Tuning a minibinder against a bacterial Rho termination factor N-terminal domain-containing protein

Target sequence: MSEVDTETPVVQDELATLKHRADMLGISYHPSIGVEKLREKVRAALEEAAPATASQEEEPSVPEEETLAQKRVRLRKEAAALVRIRVTCMNPAKAEWEGEVFTAGNASVGSFRKYVPFNADEGWHVPNIIYKQMRDRQCQVFTTVRDSRGNSVRKGKLIREFAIEVLPQLTKAELEELARRQAMAGSID

Starting binder: SSEEEARERYRNILPEALQLVIAFPERESFRRNLKGLALSYPDPEDGRAVIALARRLFEERNR

Predicted starting complex, target first:
């Protein structure tokens, strides 16, 4: 009946979260288990359970080599995996830009085209392939300096075009709240 | 058929429209970023659809 009584102890919050996750994963543990031990159990189960489930995968007796089709599926999944980011554009030439459309891809993974706003404070989800492209991009900026004769000279240097903060995934509670807000918007039957 | 096409279009644009409304609760920033979002769709019908959907969601959420 009574609610979870969480004071401020960090250990209690983490332990409760880990127990909840363990229950969702079907992991057995002693009720008095310590945080560190439970964390290890959850991590180990996640590694072990990655292949588990209804995909009752036959052990393909000889999985020596991915087929080309299997490789493409895996590469597409890796490229499409979502990353939550917050982006600041450091390029002075784009100082007035609200965001940018990025295109990435190849024959193996297909094509990705996504708008990414600069300064979306609440975060923005992008495919991993787009995130990597943004992370690696550089731009040239110039400063004015004086040479030994007193003349003003422009000096250029390369900087990363985007400052990118990778944000933590949303908690289950946050995801459920988002889903309730979407349902209130009346977007689904 | 055309019902299936409409349902597929909606499925493709809805997450992006919601993300925009969530990220930009203020009208001016929402409007500026909506244009960029619409341009990310190669098919202009998808761009127009996302504009209409995002505007509707924005008004419902904020008024």
């Amino acid at each position: 009946m009574s609610e979870v009584d969480t004071e401020t102890p960090v250990v209690q919050d983490e332990l409760a979260t880990l127990k909840h996750r363990a229950d969702m994963l079907g992991i057995s543990y002693h009720p008095s288990i310590g945080v560190e031990k439970l964390r290890e159990k959850v991590r180990a189960a996640l590694e072990e359970a990655a292949p588990a489930t209804a995909s009752q995968e036959e052990e393909p007796s000889v999985p020596e080599e991915e087929t080309l089709a299997q490789k493409r599926v895996r590469l597409r999944k890796e490229a499409a995996a979502l990353v939550r980011i917050r982006v600041t554009c450091m390029n002075p030439a784009k100082a007035e830009w609200e965001g940018e459309v990025f295109t990435a891809g190849n024959a193996s993974v297909g094509s990705f085209r996504k708008y990414v706003p600069f300064n979306a404070d609440e975060g923005w989800h992008v495919p991993n392939i787009i995130y990597k492209q943004m992370r690696d991009r550089q731009c040239q900026v110039f400063t004015t300096v004086r040479d030994s004769r007193g003349n003003s000279v422009r000096k250029g240097k390369l900087i990363r075009e985007f400052a990118i903060e990778v944000l933590p995934q949303l908690t289950k509670a946050e995801l459920e709240e988002l889903a309730r807000r979407q349902a209130m918007a009346g977007s689904i039957d | 058929s055309s019902e299936e096409e409409a349902r597929e279009r909606y499925r493709n644009i809805l997450p992006e429209a919601l993300q925009l409304v969530i990220a930009f609760p203020e009208r001016e920033s929402f409007r500026r970023n909506l244009k960029g979002l619409a341009l990310s769709y190669p098919d202009p019908e998808d761009g127009r659809a996302v504009i209409a959907l995002a505007r509707r969601l924005f008004e419902e959420r904020n008024r």

The site on this bacterial protein combines strands bearing Arg113, Lys114, Tyr115, Trp124 and His125, nearby loops, and a helix bearing Leu178. The binder has three helices and initially docks mainly through the first two. It is 63 residues long, so every residue numbered above 63 here is the target's. Nothing has been tested at the bench: structures and outcomes alike are computed predictions. Each trial modifies the best design so far, the incumbent, and is compared with it.

Trial 1 puts alanine in place of Ile22, which rests against Leu178 from the binder's first helix, and valine in place of Leu53, a third-helix residue with no lasting target contact. The variant ranks higher and becomes the incumbent. Ala22 meets both Leu178 and Ala179, its backbone hydrogen-bonds to Gln182, and the binder's Phe24 picks up Asn119. Val53 stays off the interface. A smaller residue at 22 plausibly lets the helices sit closer, though neither substitution is tested alone.

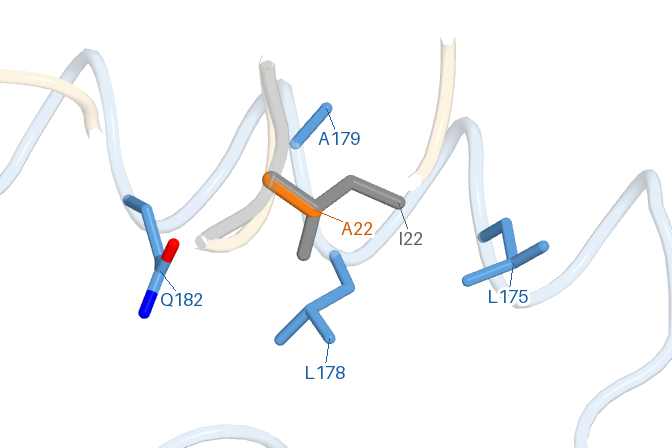
Alanine in place of Ile22 near Leu178, Ala179 and Gln182, with the old binder overlaid on the new pose; in close-ups, old side chains are gray, new ones orange and target residues blue. The close-ups each come from a single predicted structure, whose polar contacts are dashed; some don't hold up in repeat predictions, and the text doesn't count them.

Trial 2 tries tyrosine in place of Gln19 and histidine in place of Phe24. The glutamine lies against Trp124 and Leu175 and hydrogen-bonds to His125, including its backbone; the phenylalanine, in a loop, covers Pro117, Asn119 and Ala120. This ranks far lower, with no reliable docking. Tyrosine probably cannot reproduce the amide's hydrogen bonds, and histidine offers less nonpolar surface.

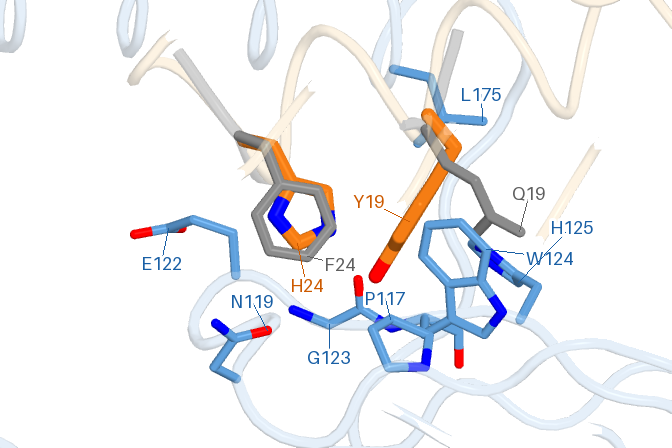
Tyrosine at 19 and histidine at 24, overlaid on the earlier pose near Pro117, Trp124 and His125.

In trial 3, asparagine goes in place of Val21, which grazes Ala179 and Gln182, and tyrosine in place of Leu37, which leans on Tyr115 from the second helix. The ranking falls far lower, and the binder's placement is uncertain. Position 37 may need leucine's particular shape, or a polar residue at 21 may unsettle the first helix.

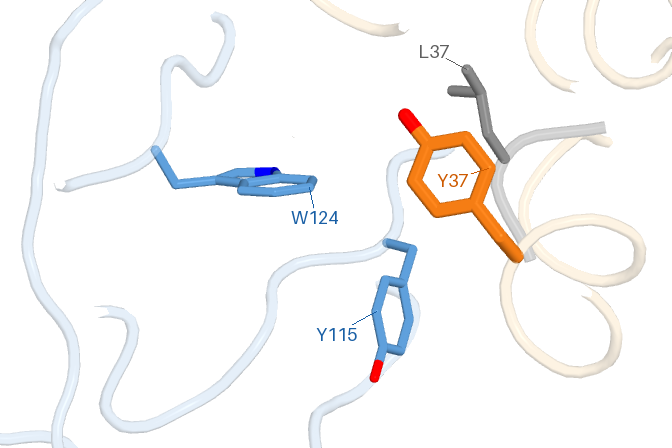
Tyrosine in place of Leu37, with Tyr115 and Trp124.

Trial 4 brings glutamate in place of Arg11, which has no steady partner on the target, and leucine in place of Arg61, which touches Ala183 from the third helix. The pair ranks higher and is carried forward. Glu11 remains unengaged, while Leu61 settles against Ala179 and Arg180. The binder's Leu18 gains Leu175, although Ala22 gives up its hydrogen bond to Gln182. Leucine may suit this helix face better than a positive charge beside Arg180, but the change at 11 could also contribute.

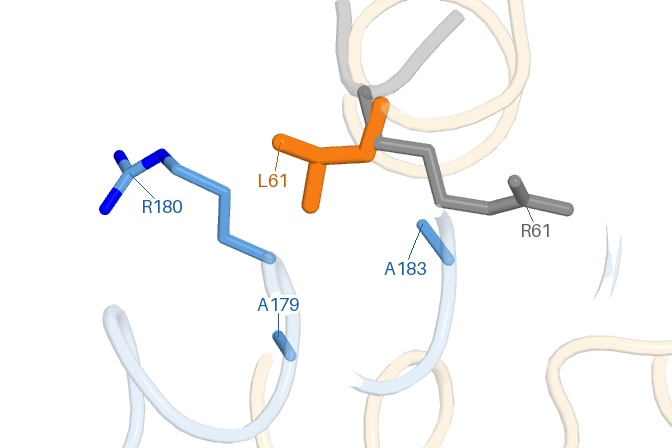
Leucine in place of Arg61, with Ala179, Arg180 and Ala183.

Trial 5 edits the loop after the first helix, with tyrosine in place of Phe24, which covers Pro117, Asn119 and Ala120, and alanine in place of Pro25, which touches Gln182 and Gly186. It ranks lower. Tyr24 keeps only Pro117 and Ala25 only Gln182. The binder's Ala23 loses Ala120, though Ala22 recovers its hydrogen bond. The added hydroxyl may fit poorly, or the loop may need proline's rigidity.

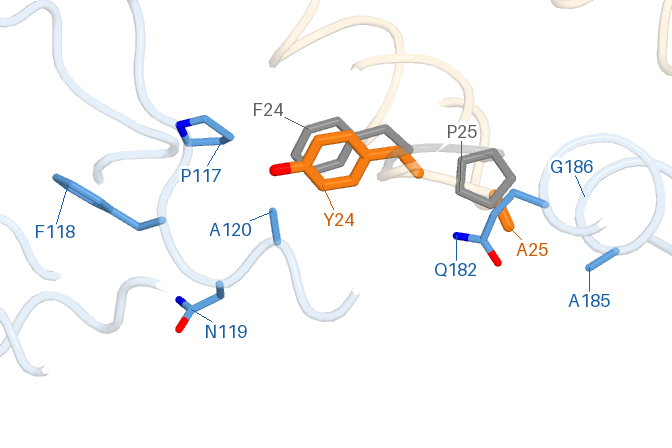
Tyrosine at 24 and alanine at 25, with Pro117, Asn119, Ala120 and Gln182.

Trial 6 has leucine in place of Ala22, which nestles against Leu178 and Ala179, and phenylalanine in place of Asn62, which touches Ala183. The design ranks lower and docks differently. Leu22 makes a backbone hydrogen bond to Gln182 but lacks alanine's packing, and Phe62 only brushes Gln182. Leu18 comes off Leu175 and Glu176, and Gln19 off Leu175, suggesting that added bulk pries the binder from the target helix.

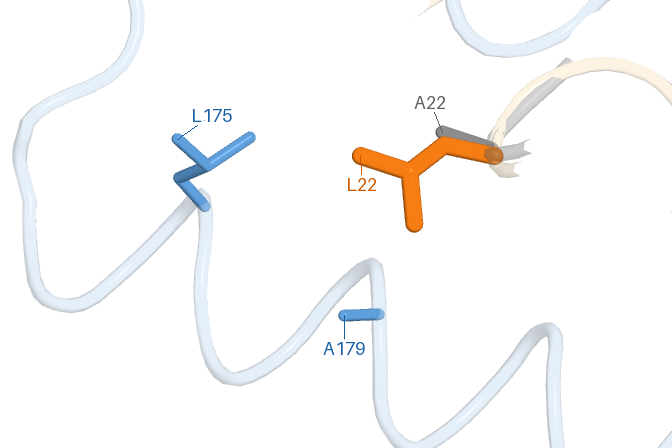
Leucine in place of Ala22 near Leu175 and Ala179, with the old binder overlaid on the new pose.

For trial 7, tyrosine stands in place of Leu18, which contacts Leu175 and Glu176, and proline in place of Ala22, the neighbour of Leu178 and Ala179. The result ranks far lower, without a trustworthy pose. Proline cannot donate the backbone hydrogen bond a helix needs, and tyrosine may fit badly where leucine sat.

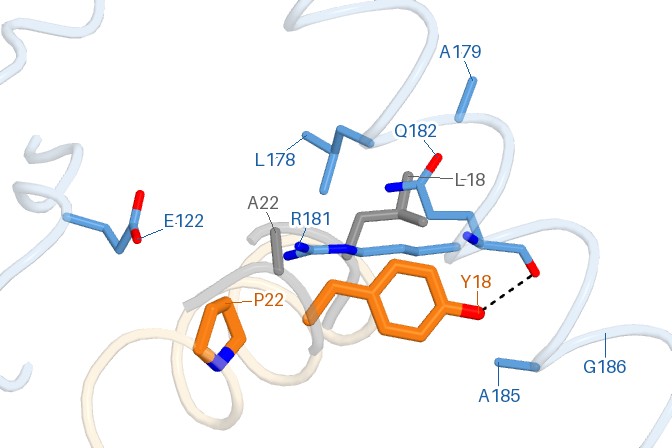
Tyrosine at 18 and proline at 22, with Leu178, Ala179 and Gln182.

Trial 8 uses tryptophan in place of Gln19, the hydrogen-bond partner of His125, and valine in place of Leu61, which lies on Ala179 and Arg180. It ranks far lower, and no convincing complex emerges. Like tyrosine earlier, tryptophan exchanges a slim amide for a large ring, a likely misfit. Valine also has less reach than leucine and favors helices less.

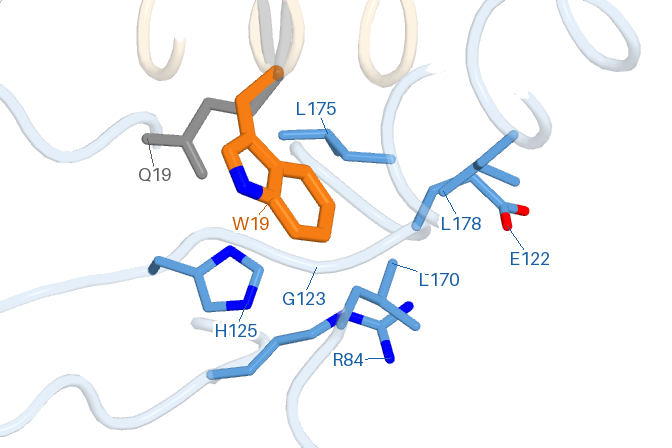
Tryptophan in place of Gln19, overlaid on the earlier pose near His125, Leu175 and Leu178.

Trial 9 introduces lysine in place of Ala23, which sits against Ala120, and glutamate in place of Leu61, which rests on Ala179 and Arg180. This combination ranks far lower, its docking unresolved. Lysine may lack room beside the target loop. Glutamate could in principle pair with Arg180, but would also put a charge against nonpolar Ala179.

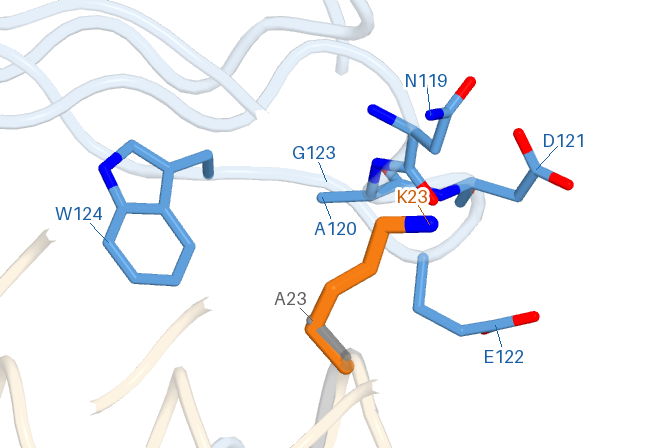
Lysine in place of Ala23, overlaid on the earlier pose near Ala120, Glu122 and Trp124.

In trial 10, the substitutions are tyrosine in place of Ala22, beside Leu178 and Ala179, and isoleucine in place of Leu37, beside Tyr115. They rank far lower, and the binder moves. Ile37 reaches both Tyr115 and Trp124, but Tyr22 scarcely meets Leu178, and Leu18 and Gln19 lose the same contacts as in trial 6. That repetition points toward crowding at 22, without clearing isoleucine.

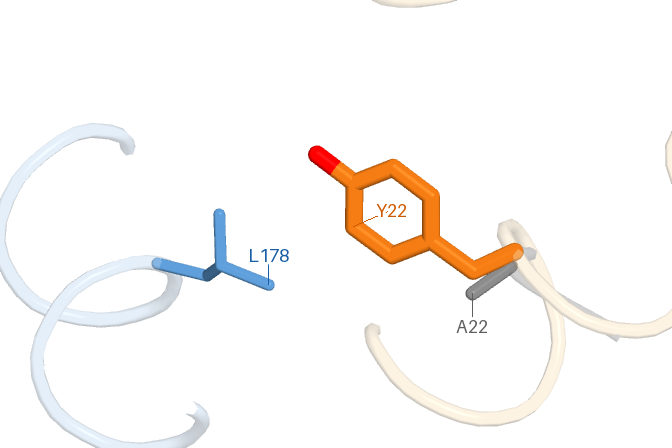
Tyrosine in place of Ala22 near Leu178, with the old binder overlaid on the new pose.

Trial 11 sets methionine in place of Ala22, which faces Leu178 and Ala179, and glycine in place of Ala23, which faces Ala120. The variant ranks far lower. In its displaced pose, both new residues merely skim Glu122, while Leu18 loses Glu176, Gln19 loses Leu175 and Leu61 loses Ala179. Even flexible methionine seems too large here, and glycine may loosen the helix.

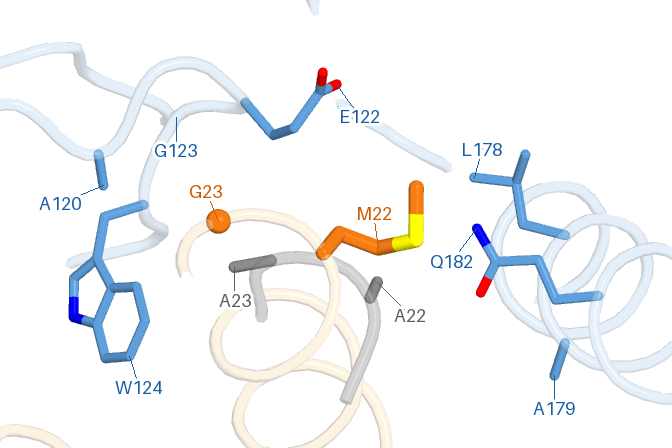
Methionine at 22 and glycine at 23, with Ala120, Glu122, Leu178 and Ala179.

Trial 12 combines isoleucine in place of Leu18, which lies along Leu175 and Glu176, with leucine in place of Ala22, which lies along Leu178 and Ala179. Its ranking is far lower, and the pose changes. Ile18 just reaches Gln182, and Leu22 makes only glancing contacts. Gln19 parts from Leu175, Ala23 from Ala120 and Leu61 from Ala179. The drop exceeds that of trial 6, so isoleucine's branching near the backbone may add a problem, although that trial also altered 62.

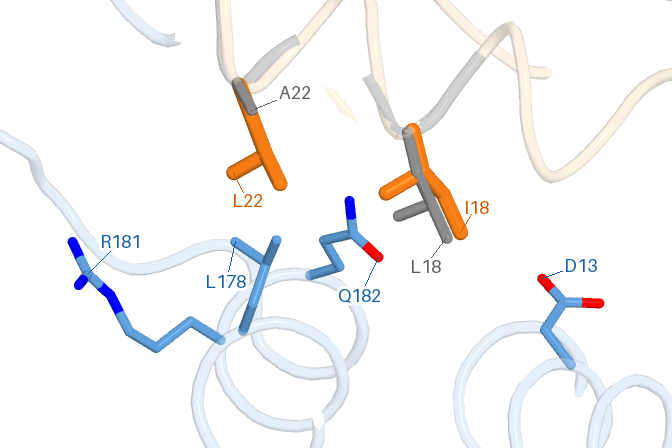
Leucine at 22 and isoleucine at 18 near Leu178, Arg181 and Gln182, with the old binder overlaid on the new pose.

Trial 13 places asparagine in place of Glu16, whose side chain forms a salt bridge with Lys114 from the first helix, and leucine in place of Ala22, which meets Leu178 and Ala179. This ranks far lower and yields no dependable binding mode. Both earlier Leu22 variants still docked, so losing the charge pair probably compounds the crowding.

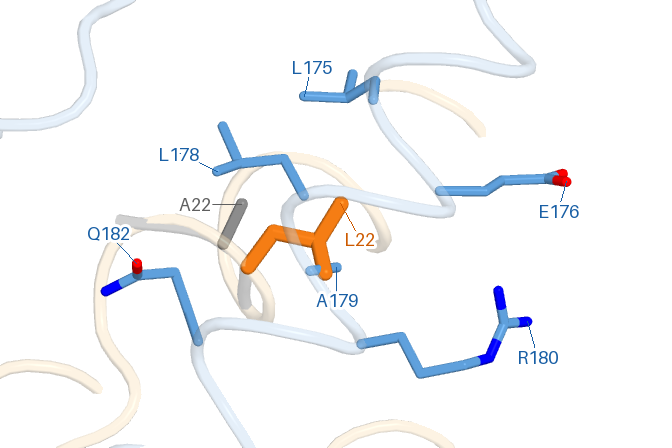
Leucine in place of Ala22, overlaid on the earlier pose near Leu178, Ala179 and Gln182.

Trial 14 changes the second helix, with serine in place of Asn33 and isoleucine in place of Leu37. Both original residues press on Tyr115, and Asn33 also hydrogen-bonds to it and to Glu98. The design ranks far lower, with no clear pose. Serine may be too short to bridge those partners, and isoleucine presents a different shape to the ring.

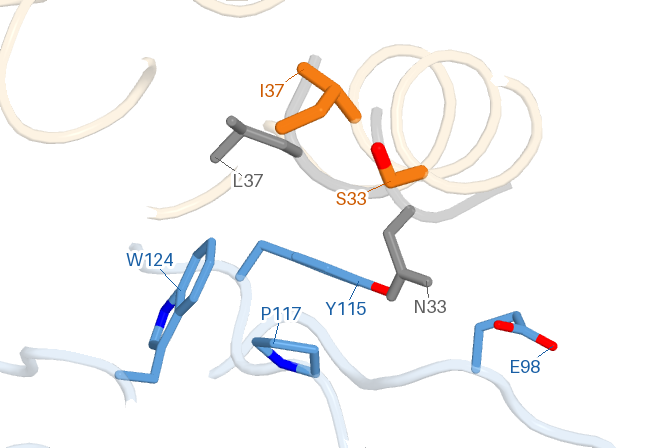
Serine at 33 and isoleucine at 37, overlaid on the earlier pose near Glu98, Tyr115 and Trp124.

Trial 15 offers phenylalanine in place of Pro15, which hardly reaches Leu175 from the first helix, and histidine in place of Asn62, which touches Ala183. It ranks higher and takes over as the incumbent. Phe15 packs against Leu82, His125 and Leu175, His62 keeps Ala183, and the binder's Asn12 gains a hydrogen bond to Lys114. The ring appears to fill spare room between the target's strands and helix, and removing proline may steady the binder's helix. The share owed to histidine is unknown.

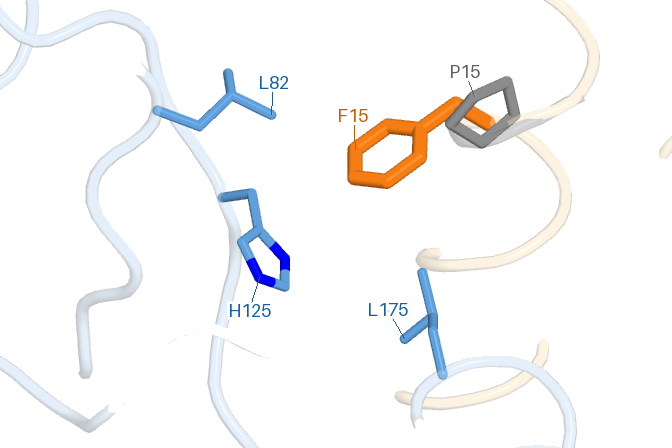
Phenylalanine in place of Pro15, with Leu82, His125 and Leu175.

Trial 16 takes arginine in place of Glu16, the salt-bridge partner of Lys114, and phenylalanine in place of Leu20, which rests on Trp124. The pair ranks far lower, and the model cannot place the binder reliably. Arginine should repel the lysine that glutamate attracted, and a rigid ring may crowd Trp124.

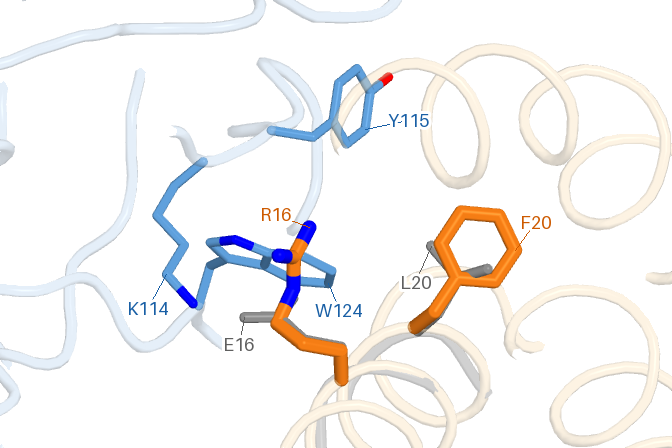
Arginine at 16 and phenylalanine at 20, overlaid on the earlier pose near Lys114, Tyr115 and Trp124.

Trial 17 has glutamine in place of Phe15, which contacts Leu82, His125 and Leu175, and phenylalanine in place of Leu61, which contacts Ala179 and Arg180. It ranks about level, so the incumbent stays. Gln15 touches the same partners only lightly, while Phe61 adds Glu176. The binder's Leu14 gains Lys172 and its Glu60 forms a salt bridge with Arg180, but Pro42 loses Arg113. Gains may offset losses, or the ring at 15 may matter less than its contacts suggest.

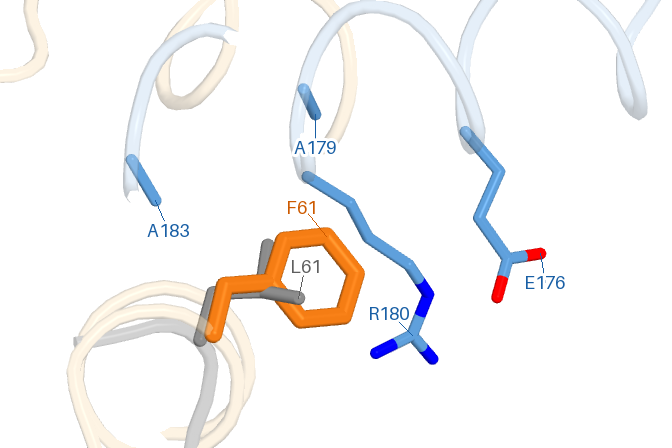
Phenylalanine in place of Leu61, with Glu176, Ala179, Arg180 and Ala183.

Trial 18 pairs methionine in place of Leu20, which lies on Trp124, with phenylalanine in place of Leu61, which lies on Ala179 and Arg180. The ranking is essentially unchanged, and neither is kept. Met20 holds Trp124, Phe61 again adds Glu176, and the binder's Val21 gains Ala179. Both positions seem to accept these nonpolar alternatives, but the extra contacts bring no evident advantage.

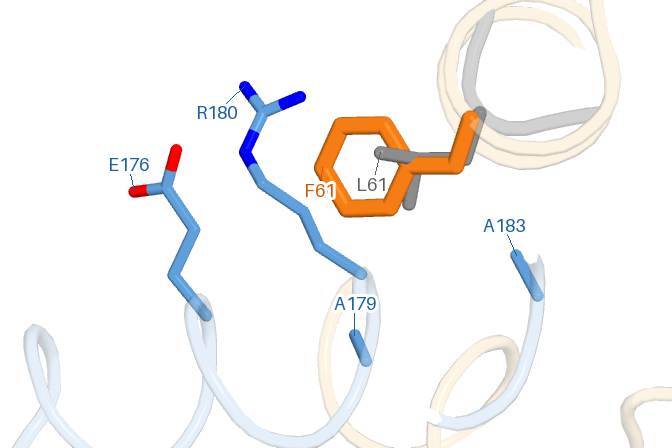
Phenylalanine at binder position 61, beside Glu176, Ala179, Arg180 and Ala183.

The best design overall comes from trial 15 and carries Glu11, Phe15, Ala22, Val53, Leu61 and His62. It ranks far higher than the start, with a confidently predicted interface.

Final binder: SSEEEARERYENILFEALQLVAAFPERESFRRNLKGLALSYPDPEDGRAVIAVARRLFEELHR

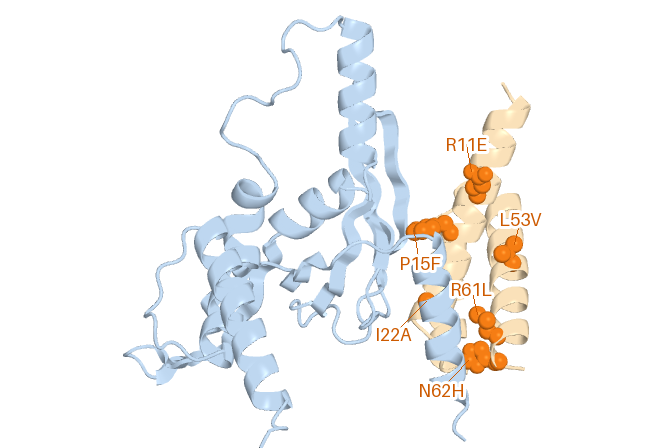
The final complex, with the target pale blue, the binder pale orange and side chains that differ from the start as orange spheres.

Since every trial changes two residues, the lessons for single positions are inferences. Along the target's strands and loops, the predictions favor keeping the original anchors: Glu16 opposite Lys114, Gln19 hydrogen-bonding to His125, leucine or methionine at 20 on Trp124, and Phe24 over Pro117 and Ala120. On the binder's second helix, they favor Asn33 and Leu37 against Tyr115. Arg32 pairs with Glu98, and the backbone at 39 and 40 hydrogen-bonds to Arg113, but those positions are never varied.

Against the target's helix, the predictions favor close nonpolar packing: leucine at 18, alanine at 22, and leucine or phenylalanine at 61. Position 15 has room for phenylalanine, although a glutamine variant ranks similarly. They argue against bulk or proline at 22, large rings at 19, losing the negative charge at 16, and replacing Ala23 with lysine or glycine.